The target was an endonuclease from Prokaryotic dsDNA virus sp., or possibly one domain of it: MGKKSRDKGATFERWLVNEMKDNLGENLLEQPSRNLSQYQQKGQSDIIIPGFAFEAKAYAKGYTHKKDWWVQACEQAGDLEPVLVYKYDYQEPRAVISLSLVSSEYQGTGMTCAISLPTLWYIVREKLAERG

The starting design was an 86-residue minibinder: RLRIIATALDDNGRIVIIVKFDGNDRIILAIPAPSNVTSVVADVRYDEDGDEATATLTLVFDDDDDDDDVEVIKVKVTDGKVTVIE

Computed backbone of the complex, before any changes:
Amino acid sequence: MGKKSRDKGATFERWLVNEMKDNLGENLLEQPSRNLSQYQQKGQSDIIIPGFAFEAKAYAKGYTHKKDWWVQACEQAGDLEPVLVYKYDYQEPRAVISLSLVSSEYQGTGMTCAISLPTLWYIVREKLAERG
Amino acid sequence: RLRIIATALDDNGRIVIIVKFDGNDRIILAIPAPSNVTSVVADVRYDEDGDEATATLTLVFDDDDDDDDVEVIKVKVTDGKVTVIE
Repeated sequence: MGKKSRDKGATFERWLVNEMKDNLGENLLEQPSRNLSQYQQKGQSDIIIPGFAFEAKAYAKGYTHKKDWWVQACEQAGDLEPVLVYKYDYQEPRAVISLSLVSSEYQGTGMTCAISLPTLWYIVREKLAERG
Repeated sequence: RLRIIATALDDNGRIVIIVKFDGNDRIILAIPAPSNVTSVVADVRYDEDGDEATATLTLVFDDDDDDDDVEVIKVKVTDGKVTVIE
């Protein structure tokens, strides 16, 4: 059972990287784990672009992300903006971000929202353009 | 035209729906959530041109770790207007 679960996660992670290339451009992606020790830390994000660190979760059943997934995404992102991307079977993938990325009036509230991936790419592209 | 639809559950037990349009206009709608809702998940479906969207809000109740207890609300979003359908 653990092997199938790990294979599903790895497959989803590769899918997500391809989506990021298609929607954000290949020149924005940094190689995973070159900035961190890849052999010593579990749960560190391997998907980093300027300003953002992505975590990917794929499971068979559910509706919502688990709160500890968001906690993990935040911890692994460090100073980067965390993005949690998750997918359940027979559902569209979803992203969880801080609500402050949608409207600055929610800065400091800790509120999150779950959004579609097309909406995520729009937000990320806008934030990347602001960085120049 | 529609750019962003995001939803969240706030500290006051309300479902906050944020819709952003071109030109930095936005609409924020807050509706009361049923008792015991612990989270909301939005699945958004835009029409081909992005002028309309339907957001299907799945309200999750904290019943246990195996809960299938959800309630669904549909929201229609058009330029300048957000309407709760169900």

The site combined a largely hydrophobic helical patch on the target (Leu99, Val102, Thr119, Tyr122, Ile123), a strand running from Thr112 to Ile115, and a flank formed by Tyr63, Thr64 and Arg94. The binder met it with its own strands. All structures and effects on binding below were computed, and none was measured. Each step made swaps in the binder and was compared with the reference, the best design up to that point.

## Step 1: Positions 5, 6 and 16

With isoleucine 5 to leucine, alanine 6 to leucine and valine 16 to alanine, the predicted binding outlook was negative. No reliable complex emerged. Binder Ala6 had rested against target Val102 and Cys113, where leucine may have been too bulky.

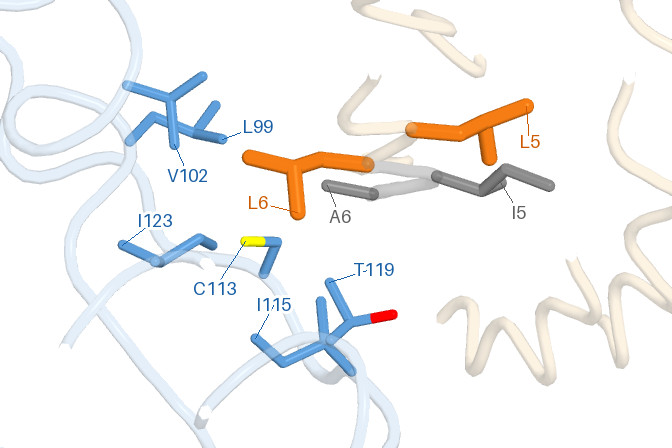
Alanine 6 to leucine and isoleucine 5 to leucine near target Val102, Cys113 and Ile115, with old side chains gray, new ones orange and target residues blue. Dashes in these pictures mark polar contacts in a single prediction; the discussion ignores those that don't recur across predictions.

## Step 2: Positions 6, 9 and 60

When alanine 6 to lysine, leucine 9 to alanine and valine 60 to alanine were made, predicted binding fell sharply. The placement became uncertain. Lysine plausibly pushed a charge into the hydrophobic patch, while shortening binder Val60 removed carbons that could pack against target Thr64.

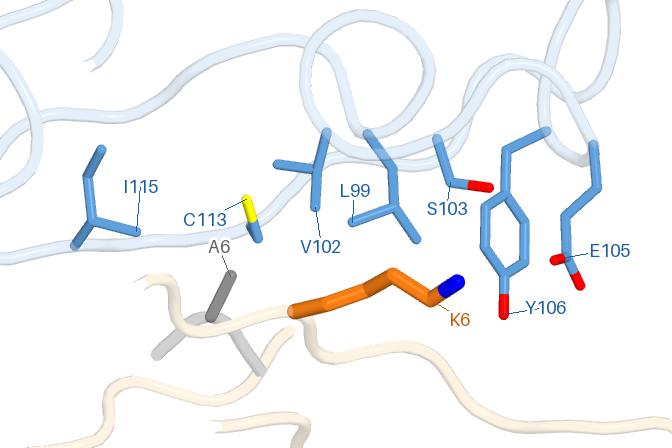
Alanine 6 to lysine near target Leu99, Val102 and Cys113.

## Step 3: Positions 3, 28 and 42

Arginine 3 to alanine, isoleucine 28 to arginine and alanine 42 to lysine registered a drop in predicted affinity. Binder Arg3 had leaned on target Tyr122, and Ala42 had grazed target Arg94 and Ala114. Lysine might have crowded that strand, but no dependable structure was available to show it.

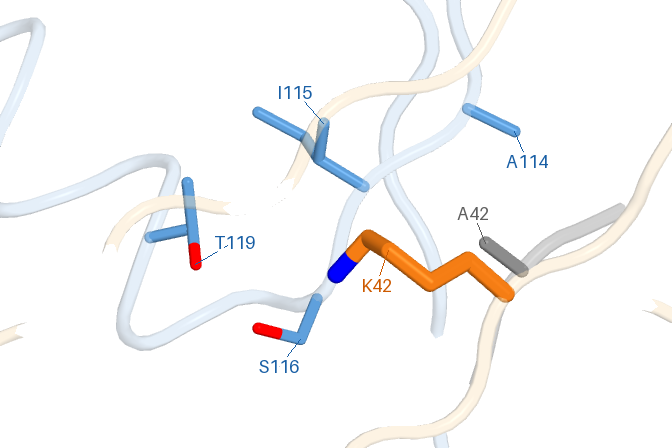
Alanine 42 to lysine beside target Ala114, Ile115 and Ser116.

## Step 4: Positions 4, 20 and 70

For isoleucine 4 to glutamine, lysine 20 to serine and valine 70 to alanine, the computed outlook was unfavorable. The binder found no convincing position. Its Ile4 had covered target Thr119, Tyr122 and Ile123, Lys20 had hydrogen-bonded to the target's Val102 backbone, and Val70 had touched target Tyr63. Smaller or more polar replacements probably weakened these supports.

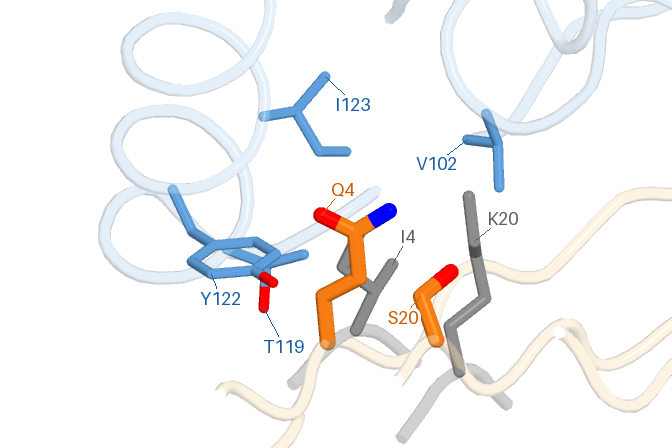
Isoleucine 4 to glutamine and lysine 20 to serine near target Val102, Tyr122 and Ile123.

## Step 5: Positions 3, 6 and 70

Making arginine 3 to isoleucine, alanine 6 to methionine and valine 70 to isoleucine sent predicted binding down. Again the complex was unresolved. Methionine suited the greasy character of target Val102 and Cys113, so any trouble there was probably one of size.

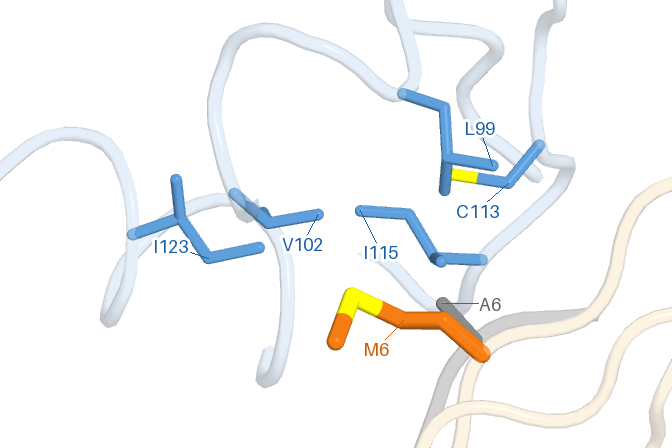
Alanine 6 to methionine near target Val102, Cys113 and Ile115.

## Step 6: Positions 3, 28 and 70

Arginine 3 to methionine, isoleucine 28 to valine and valine 70 to isoleucine left predicted affinity about level. None of the new residues held a lasting contact. Binder Leu2 took over packing on target Tyr122, and binder Lys20 paired with target Glu126, perhaps offsetting lost bonds to target Val102 and Glu105.

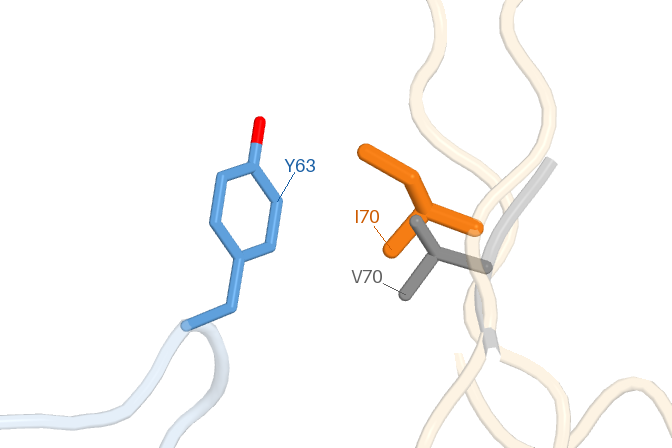
Valine 70 to isoleucine with target Tyr63.

## Step 7: Positions 8, 10 and 43

After alanine 8 to aspartate, aspartate 10 to glutamate and aspartate 43 to asparagine, the predicted outlook was strongly negative. No trustworthy arrangement remained. Position 8 had faced target Leu99, a poor neighbor for a carboxylate, and neutral asparagine could not reproduce binder Asp43's salt bridge to target Arg94. Either might have contributed.

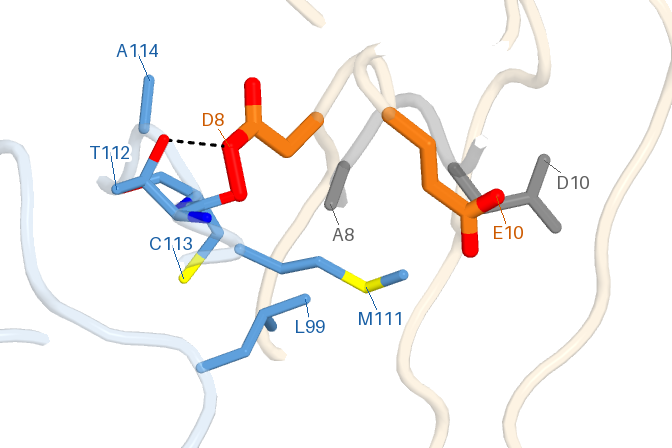
Alanine 8 to aspartate and aspartate 10 to glutamate near target Leu99 and Met111.

## Step 8: Positions 6 and 9

With alanine 6 to aspartate and leucine 9 to isoleucine, modelled binding went far down. The binder could not be placed reliably. Its Leu9 had only brushed target Met111, so the likelier cause was the cost of stripping water from an aspartate beside target Val102.

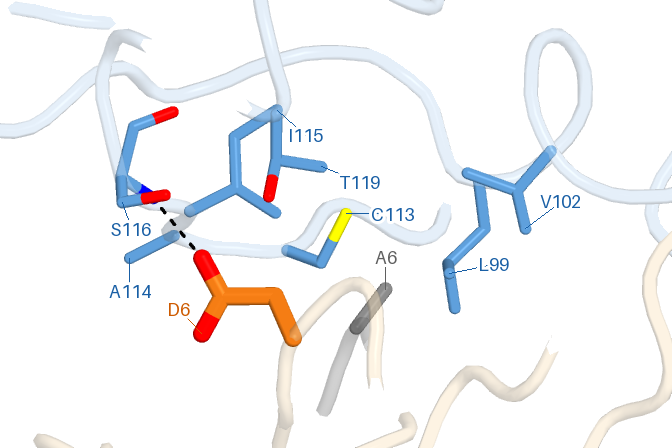
Alanine 6 to aspartate near target Val102, Cys113 and Ile115.

## Step 9: Positions 7 and 27

Threonine 7 to valine and isoleucine 27 to threonine registered a large rise in predicted affinity. Binder Thr7 had only skimmed the target strand, whereas Val7 formed a backbone-to-backbone hydrogen bond with target Ala114. Binder Ile5 gained a backbone bond to target Thr119, and binder Arg26 traded target Glu105 for the Val102 backbone. Valine favors strand geometry and may have helped the pairing, although Thr27, which made no lasting contact, could have acted indirectly. Both swaps entered the reference.

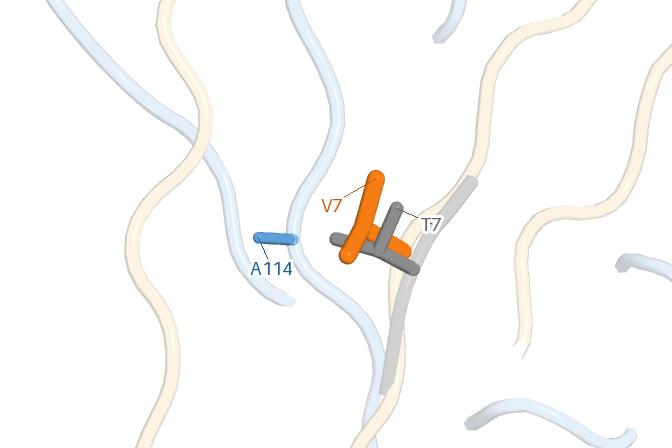
Threonine 7 to valine beside target Ala114.

## Step 10: Positions 1, 2 and 68

For arginine 1 to serine, leucine 2 to tyrosine and aspartate 68 to glutamate, the computed outlook was much poorer. These loop positions had no steady contacts before or after, yet the backbone bonds of binder Ile5 and Val7 vanished. The contacts did not reveal why.

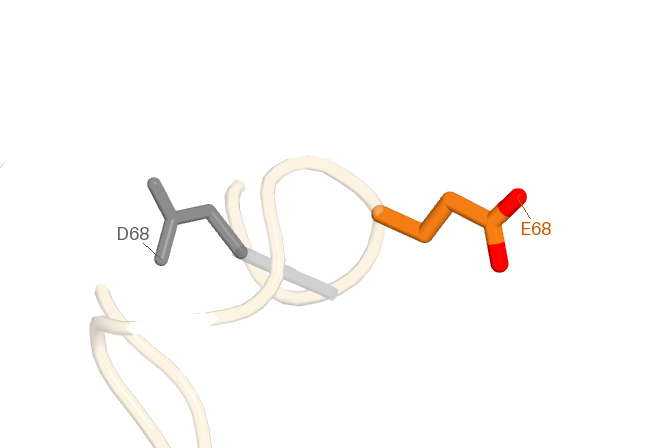
Aspartate 68 to glutamate, with the old binder laid onto the new pose and no target residue close enough to draw.

## Step 11: Positions 26 and 41

Making arginine 26 to glutamine and valine 41 to methionine lowered predicted binding steeply. Binder Gln26 bonded to target Ser103 and Glu105, giving up the Val102 backbone and a salt bridge to Glu126. Binder Met41 kept target Arg94 and reached Tyr63 and Ala114, but left Thr64. The new contacts apparently could not repay these losses and those of the binder's Ile5 and Val7 backbone bonds.

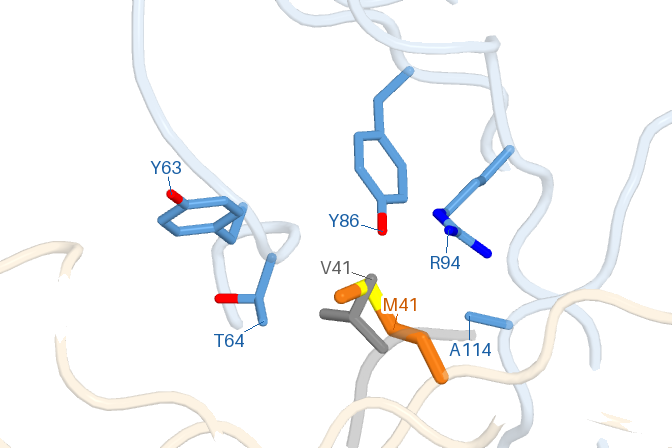
Valine 41 to methionine among target Tyr63, Thr64, Arg94 and Ala114.

## Step 12: Positions 4 and 39

Isoleucine 4 to valine and serine 39 to asparagine brought a large drop in predicted affinity. Binder Val4 retained the same helical partners, and Asn39 packed more closely on target Thr64. However, the hydrogen bonds from binder Ile5, Val7 and Arg26 disappeared, suggesting that the binder had shifted.

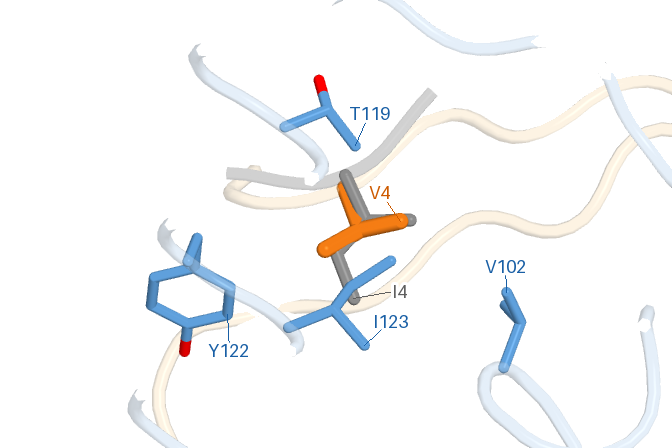
Isoleucine 4 to valine against target Thr119, Tyr122 and Ile123.

## Step 13: Positions 41, 44 and 68

With valine 41 to isoleucine, valine 44 to glutamine and aspartate 68 to glutamate, the predicted outlook was positive. Binder Ile41 added target Tyr63 and Ala114 while, unlike methionine, keeping Thr64 as well as Arg94. Where valine had merely packed on target Ser116, Gln44 hydrogen-bonded to its side chain and backbone and touched Ile115 and Thr119. Binder Glu68 now bonded to the target's Tyr63 and Thr64 backbone and the Thr64 hydroxyl.

The longer polar side chains plausibly helped by reaching these exposed groups, though Glu68 had made no such bonds in step 10. Meanwhile, binder Ile4 lost its helix packing, and Ile5 and Lys20 engaged target Tyr122. All three swaps joined the reference, with their separate contributions unknown.

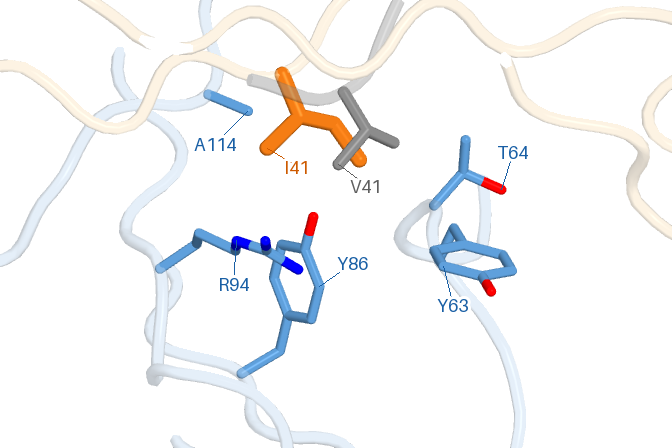
Valine 41 to isoleucine among target Tyr63, Thr64, Arg94 and Ala114.

## Step 14: Positions 2, 70 and 80

When leucine 2 to tyrosine, valine 70 to isoleucine and glycine 80 to aspartate were made, predicted binding stayed about the same. Binder positions 2 and 80 remained disengaged, and Ile70 packed on target Tyr63 as valine had.

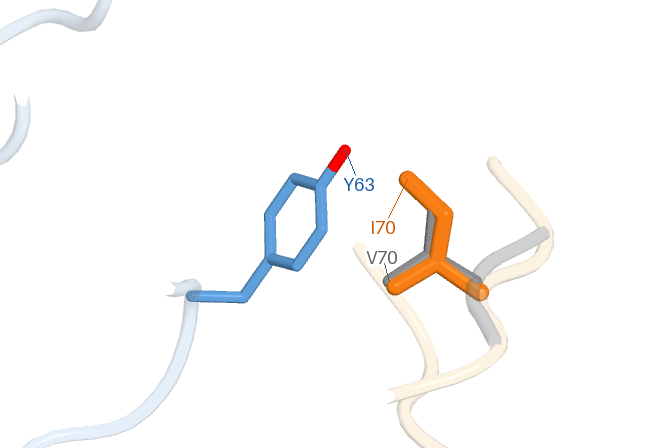
Valine 70 to isoleucine against target Tyr63.

## Step 15: Positions 39 and 42

Serine 39 to asparagine and alanine 42 to threonine registered a steep fall in predicted affinity. Binder Asn39 gained a hydrogen bond to target Thr64. However, binder Ala42 had paired its backbone with target Ala114 and Ser116, and Thr42 only grazed them. Its branched side chain may have held the strands apart.

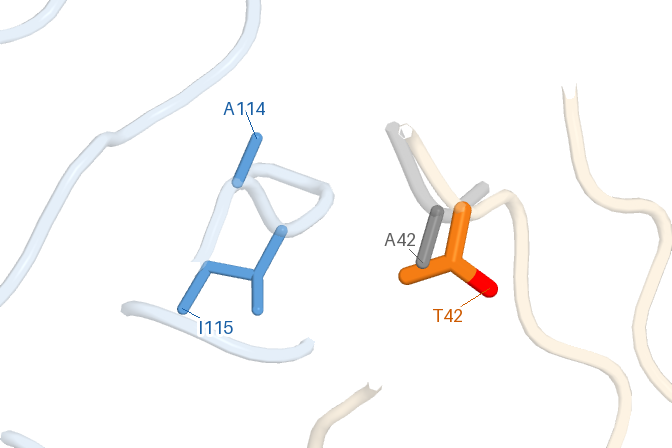
Alanine 42 to threonine beside target Ala114 and Ile115.

## Step 16: Positions 2 and 39

For leucine 2 to tyrosine and serine 39 to asparagine, the computed outlook was neutral. Binder Tyr2 stayed uninvolved, and Asn39 again bonded to target Thr64, while binder Ile41 and Val60 lost contact with it. Since asparagine was tolerated here, Thr42 was the likelier source of the preceding loss.

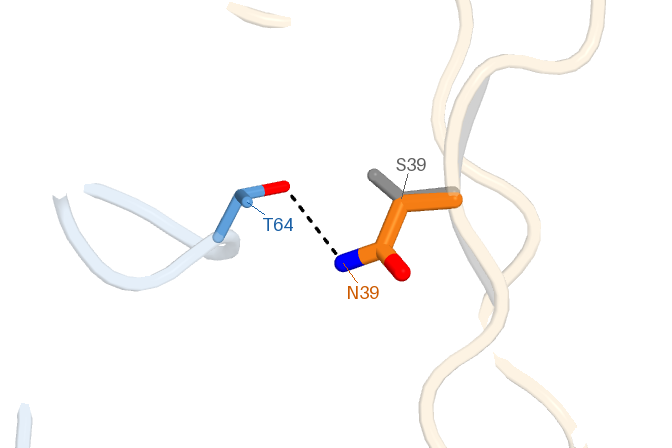
Serine 39 to asparagine beside target Thr64.

## Step 17: Positions 4, 6 and 18

Making isoleucine 4 to valine, alanine 6 to valine and isoleucine 18 to valine sent predicted binding far down. Binder Val4 gained target Tyr122 and Ile123, and Val6 added Val102 and Ile115. Yet Val18 exchanged target Leu99 and Tyr106 for Val102, and binder Ala8 also left Leu99. Extra bulk at position 6 and shorter reach at 18 may have unseated the sheet.

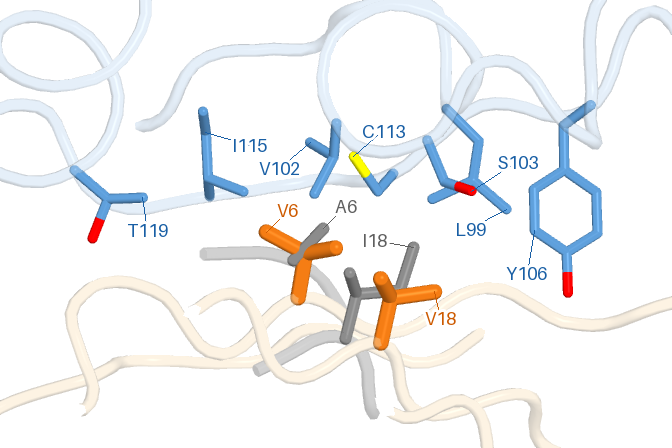
Alanine 6 to valine and isoleucine 18 to valine near target Leu99, Val102, Tyr106 and Cys113.

## What the predictions favored

The best design came from step 13 and combined its swaps with those of step 9. Its interface was modelled with confidence, and its predicted binding was far better than the start's.

Its sequence was: RLRIIAVALDDNGRIVIIVKFDGNDRTILAIPAPSNVTSVIADQRYDEDGDEATATLTLVFDDDDDDEDVEVIKVKVTDGKVTVIE

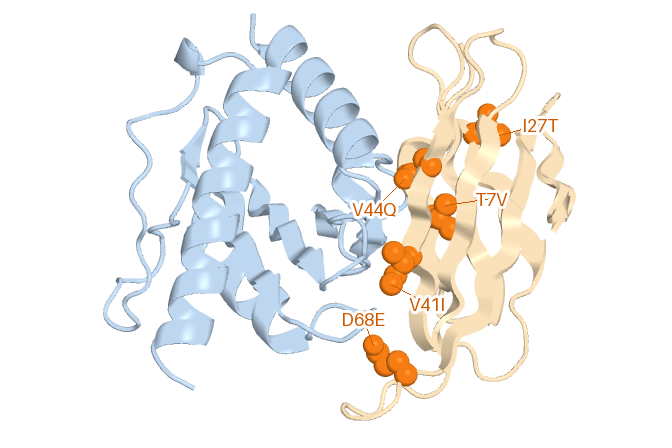
The whole final complex, with the target pale blue, the binder pale orange and side chains that differ from the start as orange spheres.

The predictions favored backbone pairing with target Ala114 and Ser116, carried by a small binder Ala42. Around it, they favored Ile41 against the target's Tyr63 flank, Asp43 opposite target Arg94, and long polar side chains, Gln44 and Glu68, reaching target Ser116 and Thr64. On the helical side, binder Ile5, Ala6, Ala8 and Ile18 supplied nonpolar cover, while Lys20 and Arg26 offered positive charge to target Glu126.

The features to avoid were bulk or charge at binder positions 6 and 42, where every replacement accompanied poorer predicted binding, and probably an acid at position 8. Because swaps always came in groups, these preferences remained inferences.